Nanobody variants against Arabidopsis SPH13

Target, S-protein homolog 13 (SPH13) from Arabidopsis thaliana: GRLELKNEISGVASVRKAKLAVRCWSNEDDLGWNMLKPKQSRIWKFTTMNMWPFQKTEFRCQFRSGFGTTNEDVVTVFSVKDGFRKQCGVGGDECFWVAKRDGFYLRRIVKDGGGDSRKKYVDVLKSKWVWKW

Starting nanobody (VHH): QVQLQESGGGLVQAGGSLRLSCAASGFTFWEYIMGWYRQAPGKEREFVAAISTNDKTHYADSVKGRFTISRDNAKNTVYLQMNSLKPEDTAVYYCATKDFDLEDWEYKFRHWGQGTQVTVSS

Here is the predicted structure of the unmutated complex.
Amino acid sequence: GRLELKNEISGVASVRKAKLAVRCWSNEDDLGWNMLKPKQSRIWKFTTMNMWPFQKTEFRCQFRSGFGTTNEDVVTVFSVKDGFRKQCGVGGDECFWVAKRDGFYLRRIVKDGGGDSRKKYVDVLKSKWVWKW
Amino acid sequence: QVQLQESGGGLVQAGGSLRLSCAASGFTFWEYIMGWYRQAPGKEREFVAAISTNDKTHYADSVKGRFTISRDNAKNTVYLQMNSLKPEDTAVYYCATKDFDLEDWEYKFRHWGQGTQVTVSS
Repeated sequence: GRLELKNEISGVASVRKAKLAVRCWSNEDDLGWNMLKPKQSRIWKFTTMNMWPFQKTEFRCQFRSGFGTTNEDVVTVFSVKDGFRKQCGVGGDECFWVAKRDGFYLRRIVKDGGGDSRKKYVDVLKSKWVWKW
Repeated sequence: QVQLQESGGGLVQAGGSLRLSCAASGFTFWEYIMGWYRQAPGKEREFVAAISTNDKTHYADSVKGRFTISRDNAKNTVYLQMNSLKPEDTAVYYCATKDFDLEDWEYKFRHWGQGTQVTVSS
């Protein structure tokens, strides 16, 4: 499987406002806070069955953008549950998340291009950025 | 360099009104949360009101219904309309802007104005 989290925040006057702070963890690893620059990605590659002891693998993240956080402070970005994997598109084995100026999106693969390099995506808004006072 | 300058403070009788202004420069005003804090003598600085980049507002319980925060992005100015003033509203009022602190990974008010005195007589 593959999980990608990409910062596509743009259309801002200051580069500082386009940065995205991310803290992600699984059952075994907490990577702490990290900064994603504009156009930068963080990628996890794994098998859904055999990342011992991650057989029921779930990745969760917290976000801090120049425009606020997600509605839920902790977002599940990958889970082996069938309901979750189907949201990622036809393959279900790859999940792609994109932070944009207005919010956090799931980039859903709606048609696998096979070998011809065509890709079709639908970006589904999961949470606008919100301020927690 | 970021500058915040408050104005509109003064002496007013209880039940009166004042409108505070905060002129901002040195940053992209419409991309930032703006807020008002106040500090009475011998007390810690306390939150009064804040307004987000999409004009959502938040108030301290002690001022809800009496104070209104607003912003004018064309003038780079945030306002605090204070009605039904009470002696306990007497304080120095500070304008501030909130941003993400990369050293602490927290949202903090990073820039403060010089303050404007509000005195409410009984």

In the starting complex, CDR1 lies against target V12, A13 and K17, and CDR2 meets target W133 in the tryptophan-rich C-terminal tail. CDR3 covers target R16, the surface around target A21 and M35, and the target segment from R64 to T69.

The structures are computed, and every shift in binding is a prediction rather than a measurement. Each step is compared with the reference, the best design up to that point. Numbering is sequential along each chain, with no antibody scheme, and residues belong to the nanobody unless marked as the target's.

Step 1. H58Y + L102M + R110D is predicted to be deleterious. In the reference, H58 rests on target W133, L102 touches target M35, and R110 sits near the like charge of target R16. The variant has no reliable modelled pose, so contacts cannot explain the result, and the starting design remains the reference.

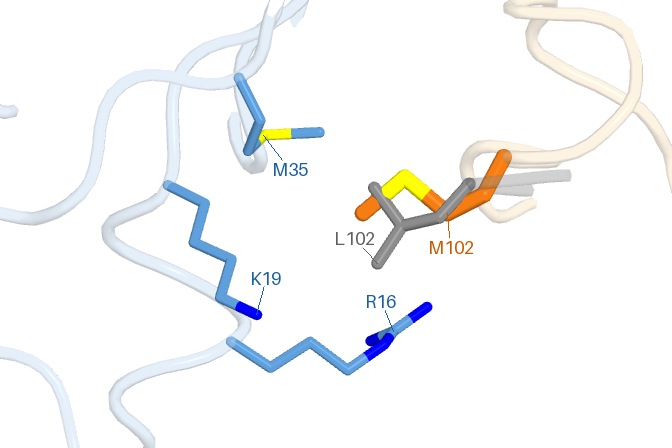
L102M near target R16, K19 and M35, with the old side chain gray, the new one orange and target residues blue. Dashes in these pictures mark polar contacts in a single prediction; some don't hold up in repeat predictions, and the text doesn't count them.

Step 2. H58Y + L102F + R110D is predicted to bind better. In CDR3, F102 reaches target K19 and A21 as well as M35, while D110 removes the positive charge beside target R16, though it only grazes that residue. Y58 in CDR2 keeps the contact with target W133. Only position 102 differs from step 1, so phenylalanine is favored over methionine in this background, probably because a broad, rigid ring covers the patch better. The other two changes are not isolated, and all three enter the reference.

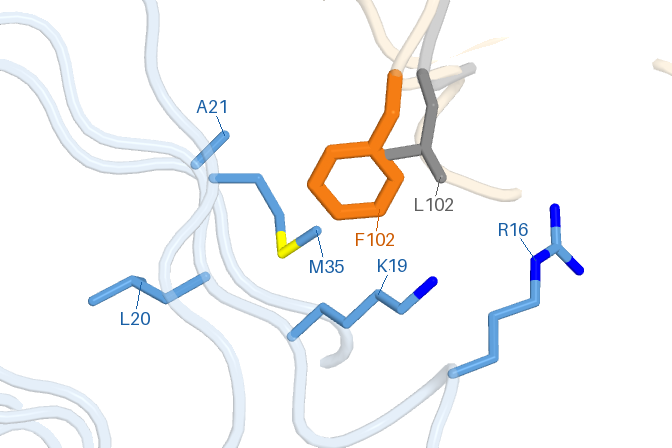
L102F beside target K19, L20, A21 and M35.

Step 3. W105T is expected to reduce affinity sharply. The CDR3 tryptophan spans target A21, W33, N34 and M35, whereas the threonine variant cannot be placed with confidence. A small polar side chain presumably leaves much of that surface uncovered, and W105 stays.

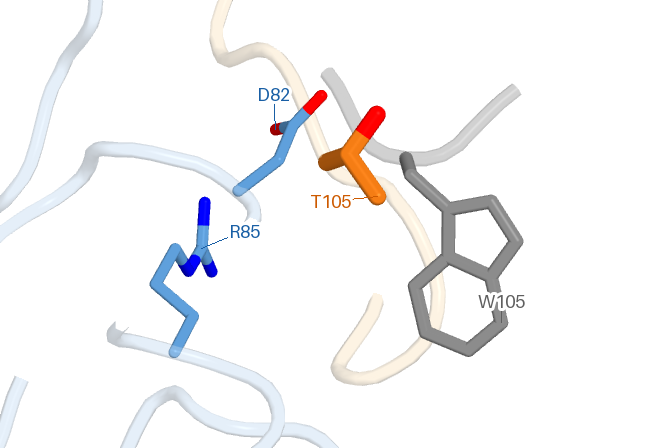
W105T with target D82 and R85, the old binder laid onto the new pose.

Step 4. E31D + F102L + D110R underperforms by a wide margin in silico. In CDR1, E31 lies against target V12, A13 and K17 and hydrogen-bonds to the backbone of target A13, which a shorter aspartate may struggle to reach. The other changes remove the ring at 102 and return a positive charge to 110. With no dependable pose, the loss cannot be assigned to any one change, and none is kept.

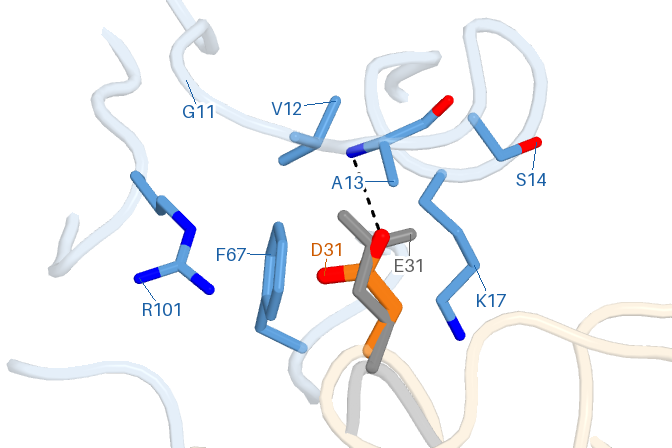
E31D among target V12, A13, K17, F67 and R101.

Step 5. Y58I + F102L + D110R is predicted to bind far worse. It gives up the aromatic rings that meet target W133 and the patch around target M35, and its pose is uncertain. The two reversions shared with step 4 could account for the loss, so this says little about isoleucine at 58. The reference stands.

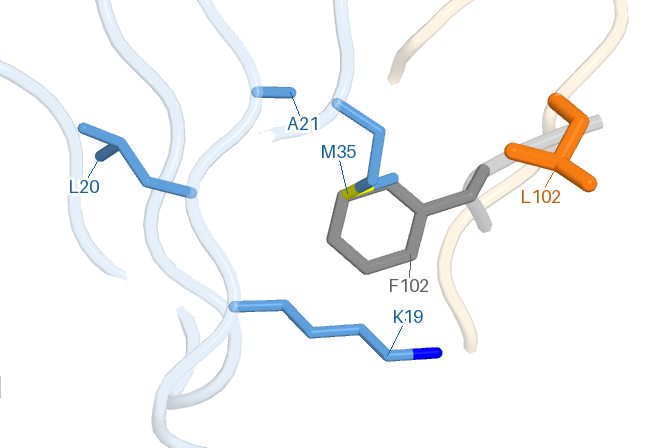
F102L with target K19, L20, A21 and M35.

Step 6. D99S + F102L + D110R is predicted to diminish binding greatly. D99 in CDR3 forms a salt bridge with target R16 that neutral serine cannot reproduce, and D110R removes a second acid nearby. That plausibly suits this basic patch poorly, but no trustworthy pose emerges, and the shared reversions again obscure the effect of the remaining change. All three are dropped.

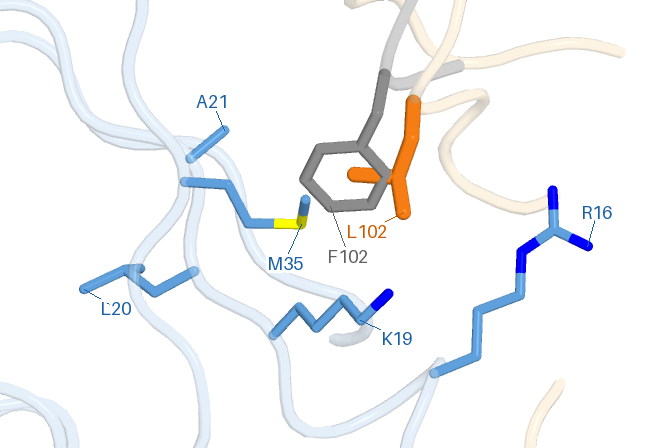
F102L with target R16, K19, A21 and M35.

Step 7. K98I is predicted to be beneficial. This CDR3 lysine lies on target W131 and hydrogen-bonds to the backbone of target K132. Isoleucine loses that bond but touches both target W131 and W133, suggesting that a nonpolar side chain suits these rings better than a charged one. Among other shifts, N54 gains a hydrogen bond to the backbone of target W129, and Y58 moves from target W133 to K132. I98 is carried forward.

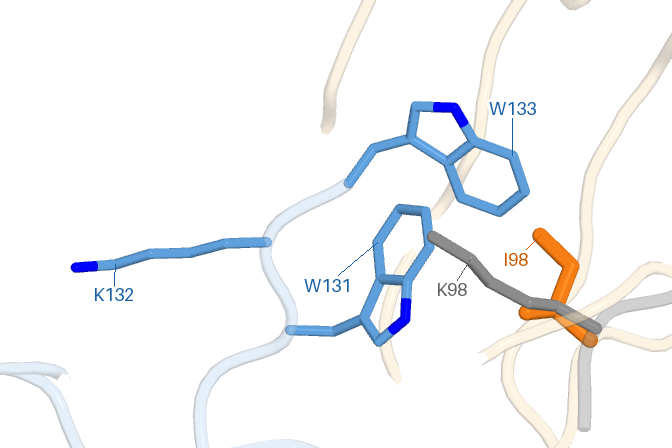
K98I beside target W131, K132 and W133.

Step 8. K56R is predicted to be neutral. The CDR2 lysine has no steady partner, while arginine reaches target V130. Elsewhere, packing is lost between F47 and target W133 and between D99 and target R16, which may offset the gain. The reference keeps K56.

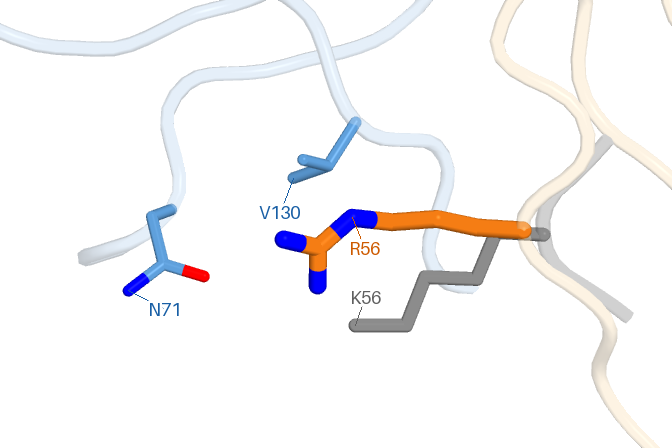
K56R near target N71 and V130.

Step 9. With K56Q, expected affinity is about the same. Glutamine also meets target V130, and Y58 regains target W133 while losing a hydrogen bond to the backbone of target W131. Removing the charge and touching target V130 appear insufficient for a gain, and the change is not adopted.

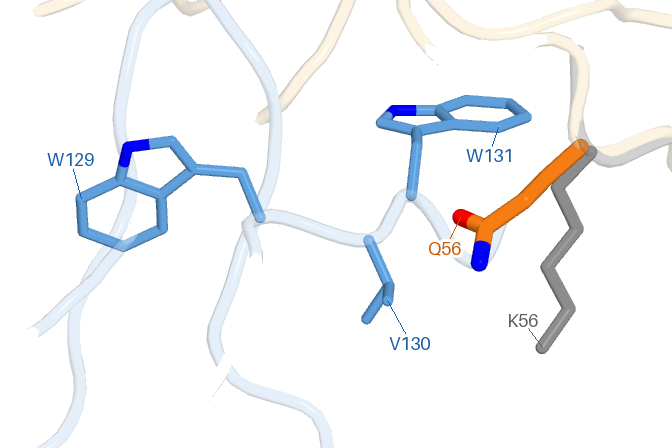
K56Q alongside target W129, V130 and W131.

Step 10. S52F is predicted to be strongly deleterious. The CDR2 serine only brushes target W131, whereas phenylalanine lies against target V130 and W131. Although some contacts form elsewhere, N54 loses its bond to target W129, W30 leaves target R101, and Y32 leaves target K17. The bulky ring probably shifts how the nanobody sits, a reminder that added local contact can disturb the wider fit. S52 is retained.

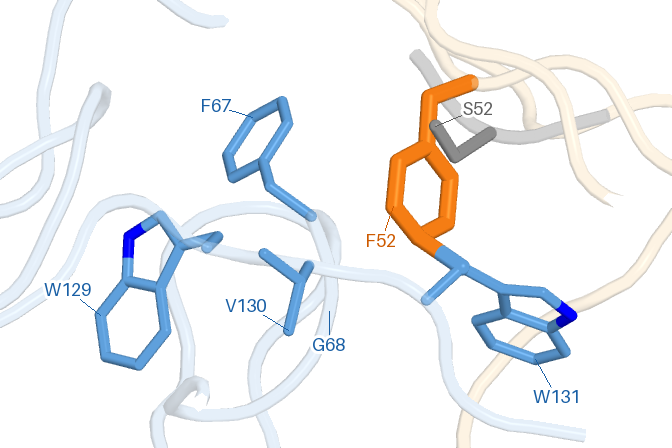
S52F among target F67, G68, W129, V130 and W131.

Step 11. K56H outperforms the reference in silico. Where lysine has no lasting contact, histidine rests against both target V130 and K132. Arginine and glutamine reach only the first of these, so the compact ring may fit this part of the tail better. Y58 makes the same trade as in step 9, making that an unlikely sole cause, and I98 loses target W133. H56 joins the reference.

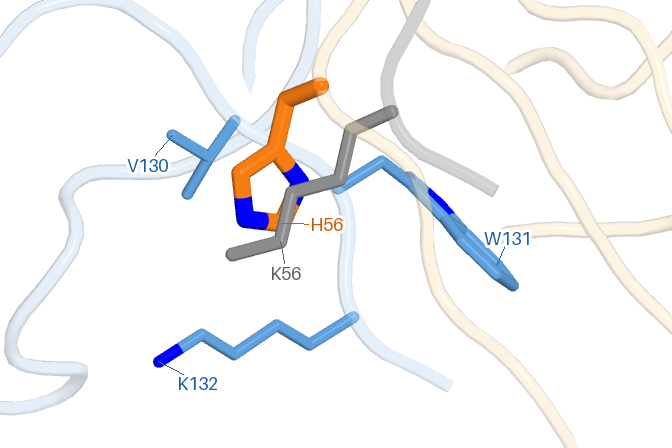
K56H beside target V130, W131 and K132.

Step 12. N54L leaves predicted binding essentially unchanged. This CDR2 position exchanges its hydrogen bond to the backbone of target W129 for packing against target D102. Among other shifts, E31 loses a salt bridge with target R101 and I98 recovers target W133. Gains and losses seem to balance, and N54 stays.

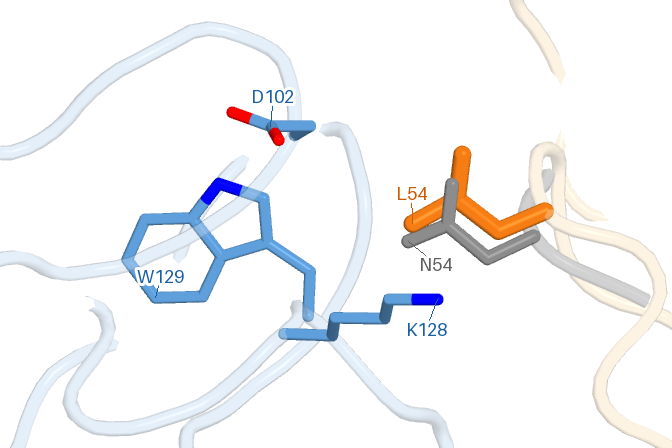
N54L near target D102, K128 and W129.

Step 13. T53V is predicted to bind worse. Valine replaces a hydroxyl with a methyl group in CDR2, and both side chains touch target F67, so the local contacts do not explain the result. The cost may be indirect: despite gains elsewhere, I33 loses target F67, E31 stops packing against target A13, and F47 loses target W133. T53 is kept.

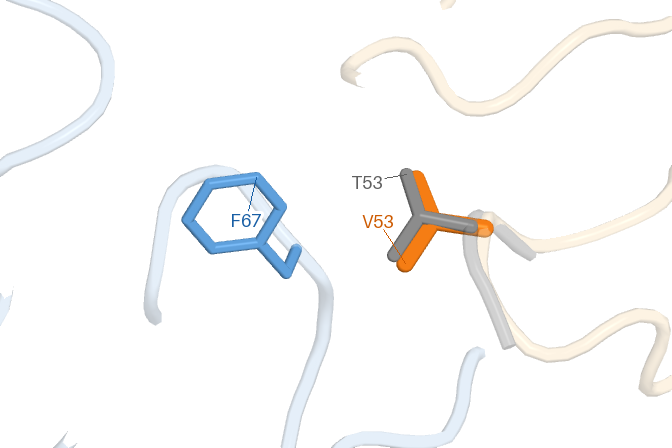
T53V next to target F67.

Step 14. Y107M is expected to reduce affinity substantially. The CDR3 tyrosine nestles against target R64, G68, T69 and W131 and hydrogen-bonds to the backbone of target S65 and G68. Methionine retains only target W131. This site likely needs both a ring for packing and a hydroxyl for the backbone, although the change does not separate the two. Y107 remains.

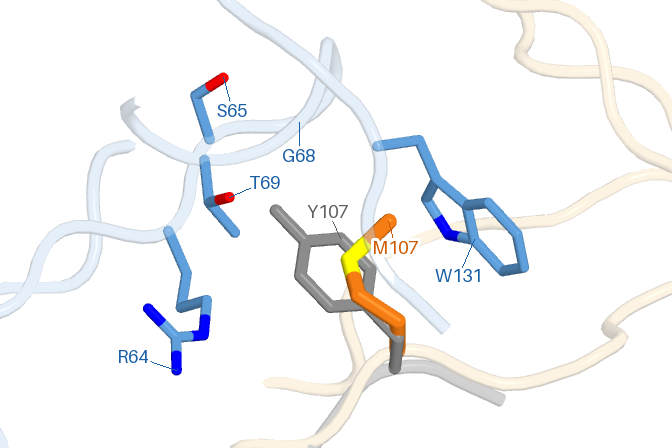
Y107M among target R64, S65, G68, T69 and W131.

The best design overall is that of step 11, which carries K56H + H58Y + K98I + L102F + R110D. It is predicted to bind far better than the start, and its interface is modelled with confidence.

Final nanobody: QVQLQESGGGLVQAGGSLRLSCAASGFTFWEYIMGWYRQAPGKEREFVAAISTNDHTYYADSVKGRFTISRDNAKNTVYLQMNSLKPEDTAVYYCATIDFDFEDWEYKFDHWGQGTQVTVSS

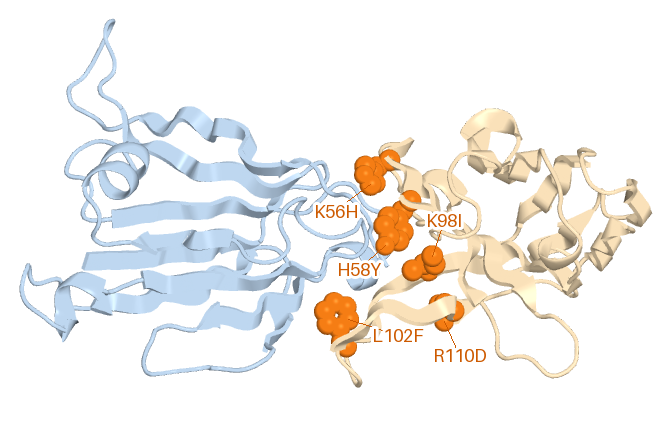
The whole final complex, with the target pale blue, the nanobody pale orange and side chains that differ from the start as orange spheres.

Against SPH13, the predictions favor an aromatic CDR3: phenylalanine at 102 and tryptophan at 105 over target A21 and M35, and tyrosine at 107 bonded to the backbone of target S65 and G68. Acidic residues face the target's basic ones in the best model, where D99 pairs with target R16 and K17, D110 with target R16, and E31 with target R101, though none of these acids is tested alone. Along the target's tail, the predictions favor nonpolar isoleucine at 98 and histidine at 56, accompanied by Y58 across target W131, K132 and W133.

Position 54 tolerates leucine in silico, while 52 and 53 fare better left as serine and threonine. The changes to avoid, on these predictions, are a bulky ring at 52, valine at 53, loss of the aromatic side chain at 105 or 107, and combinations that give up F102 while returning a positive charge beside target R16.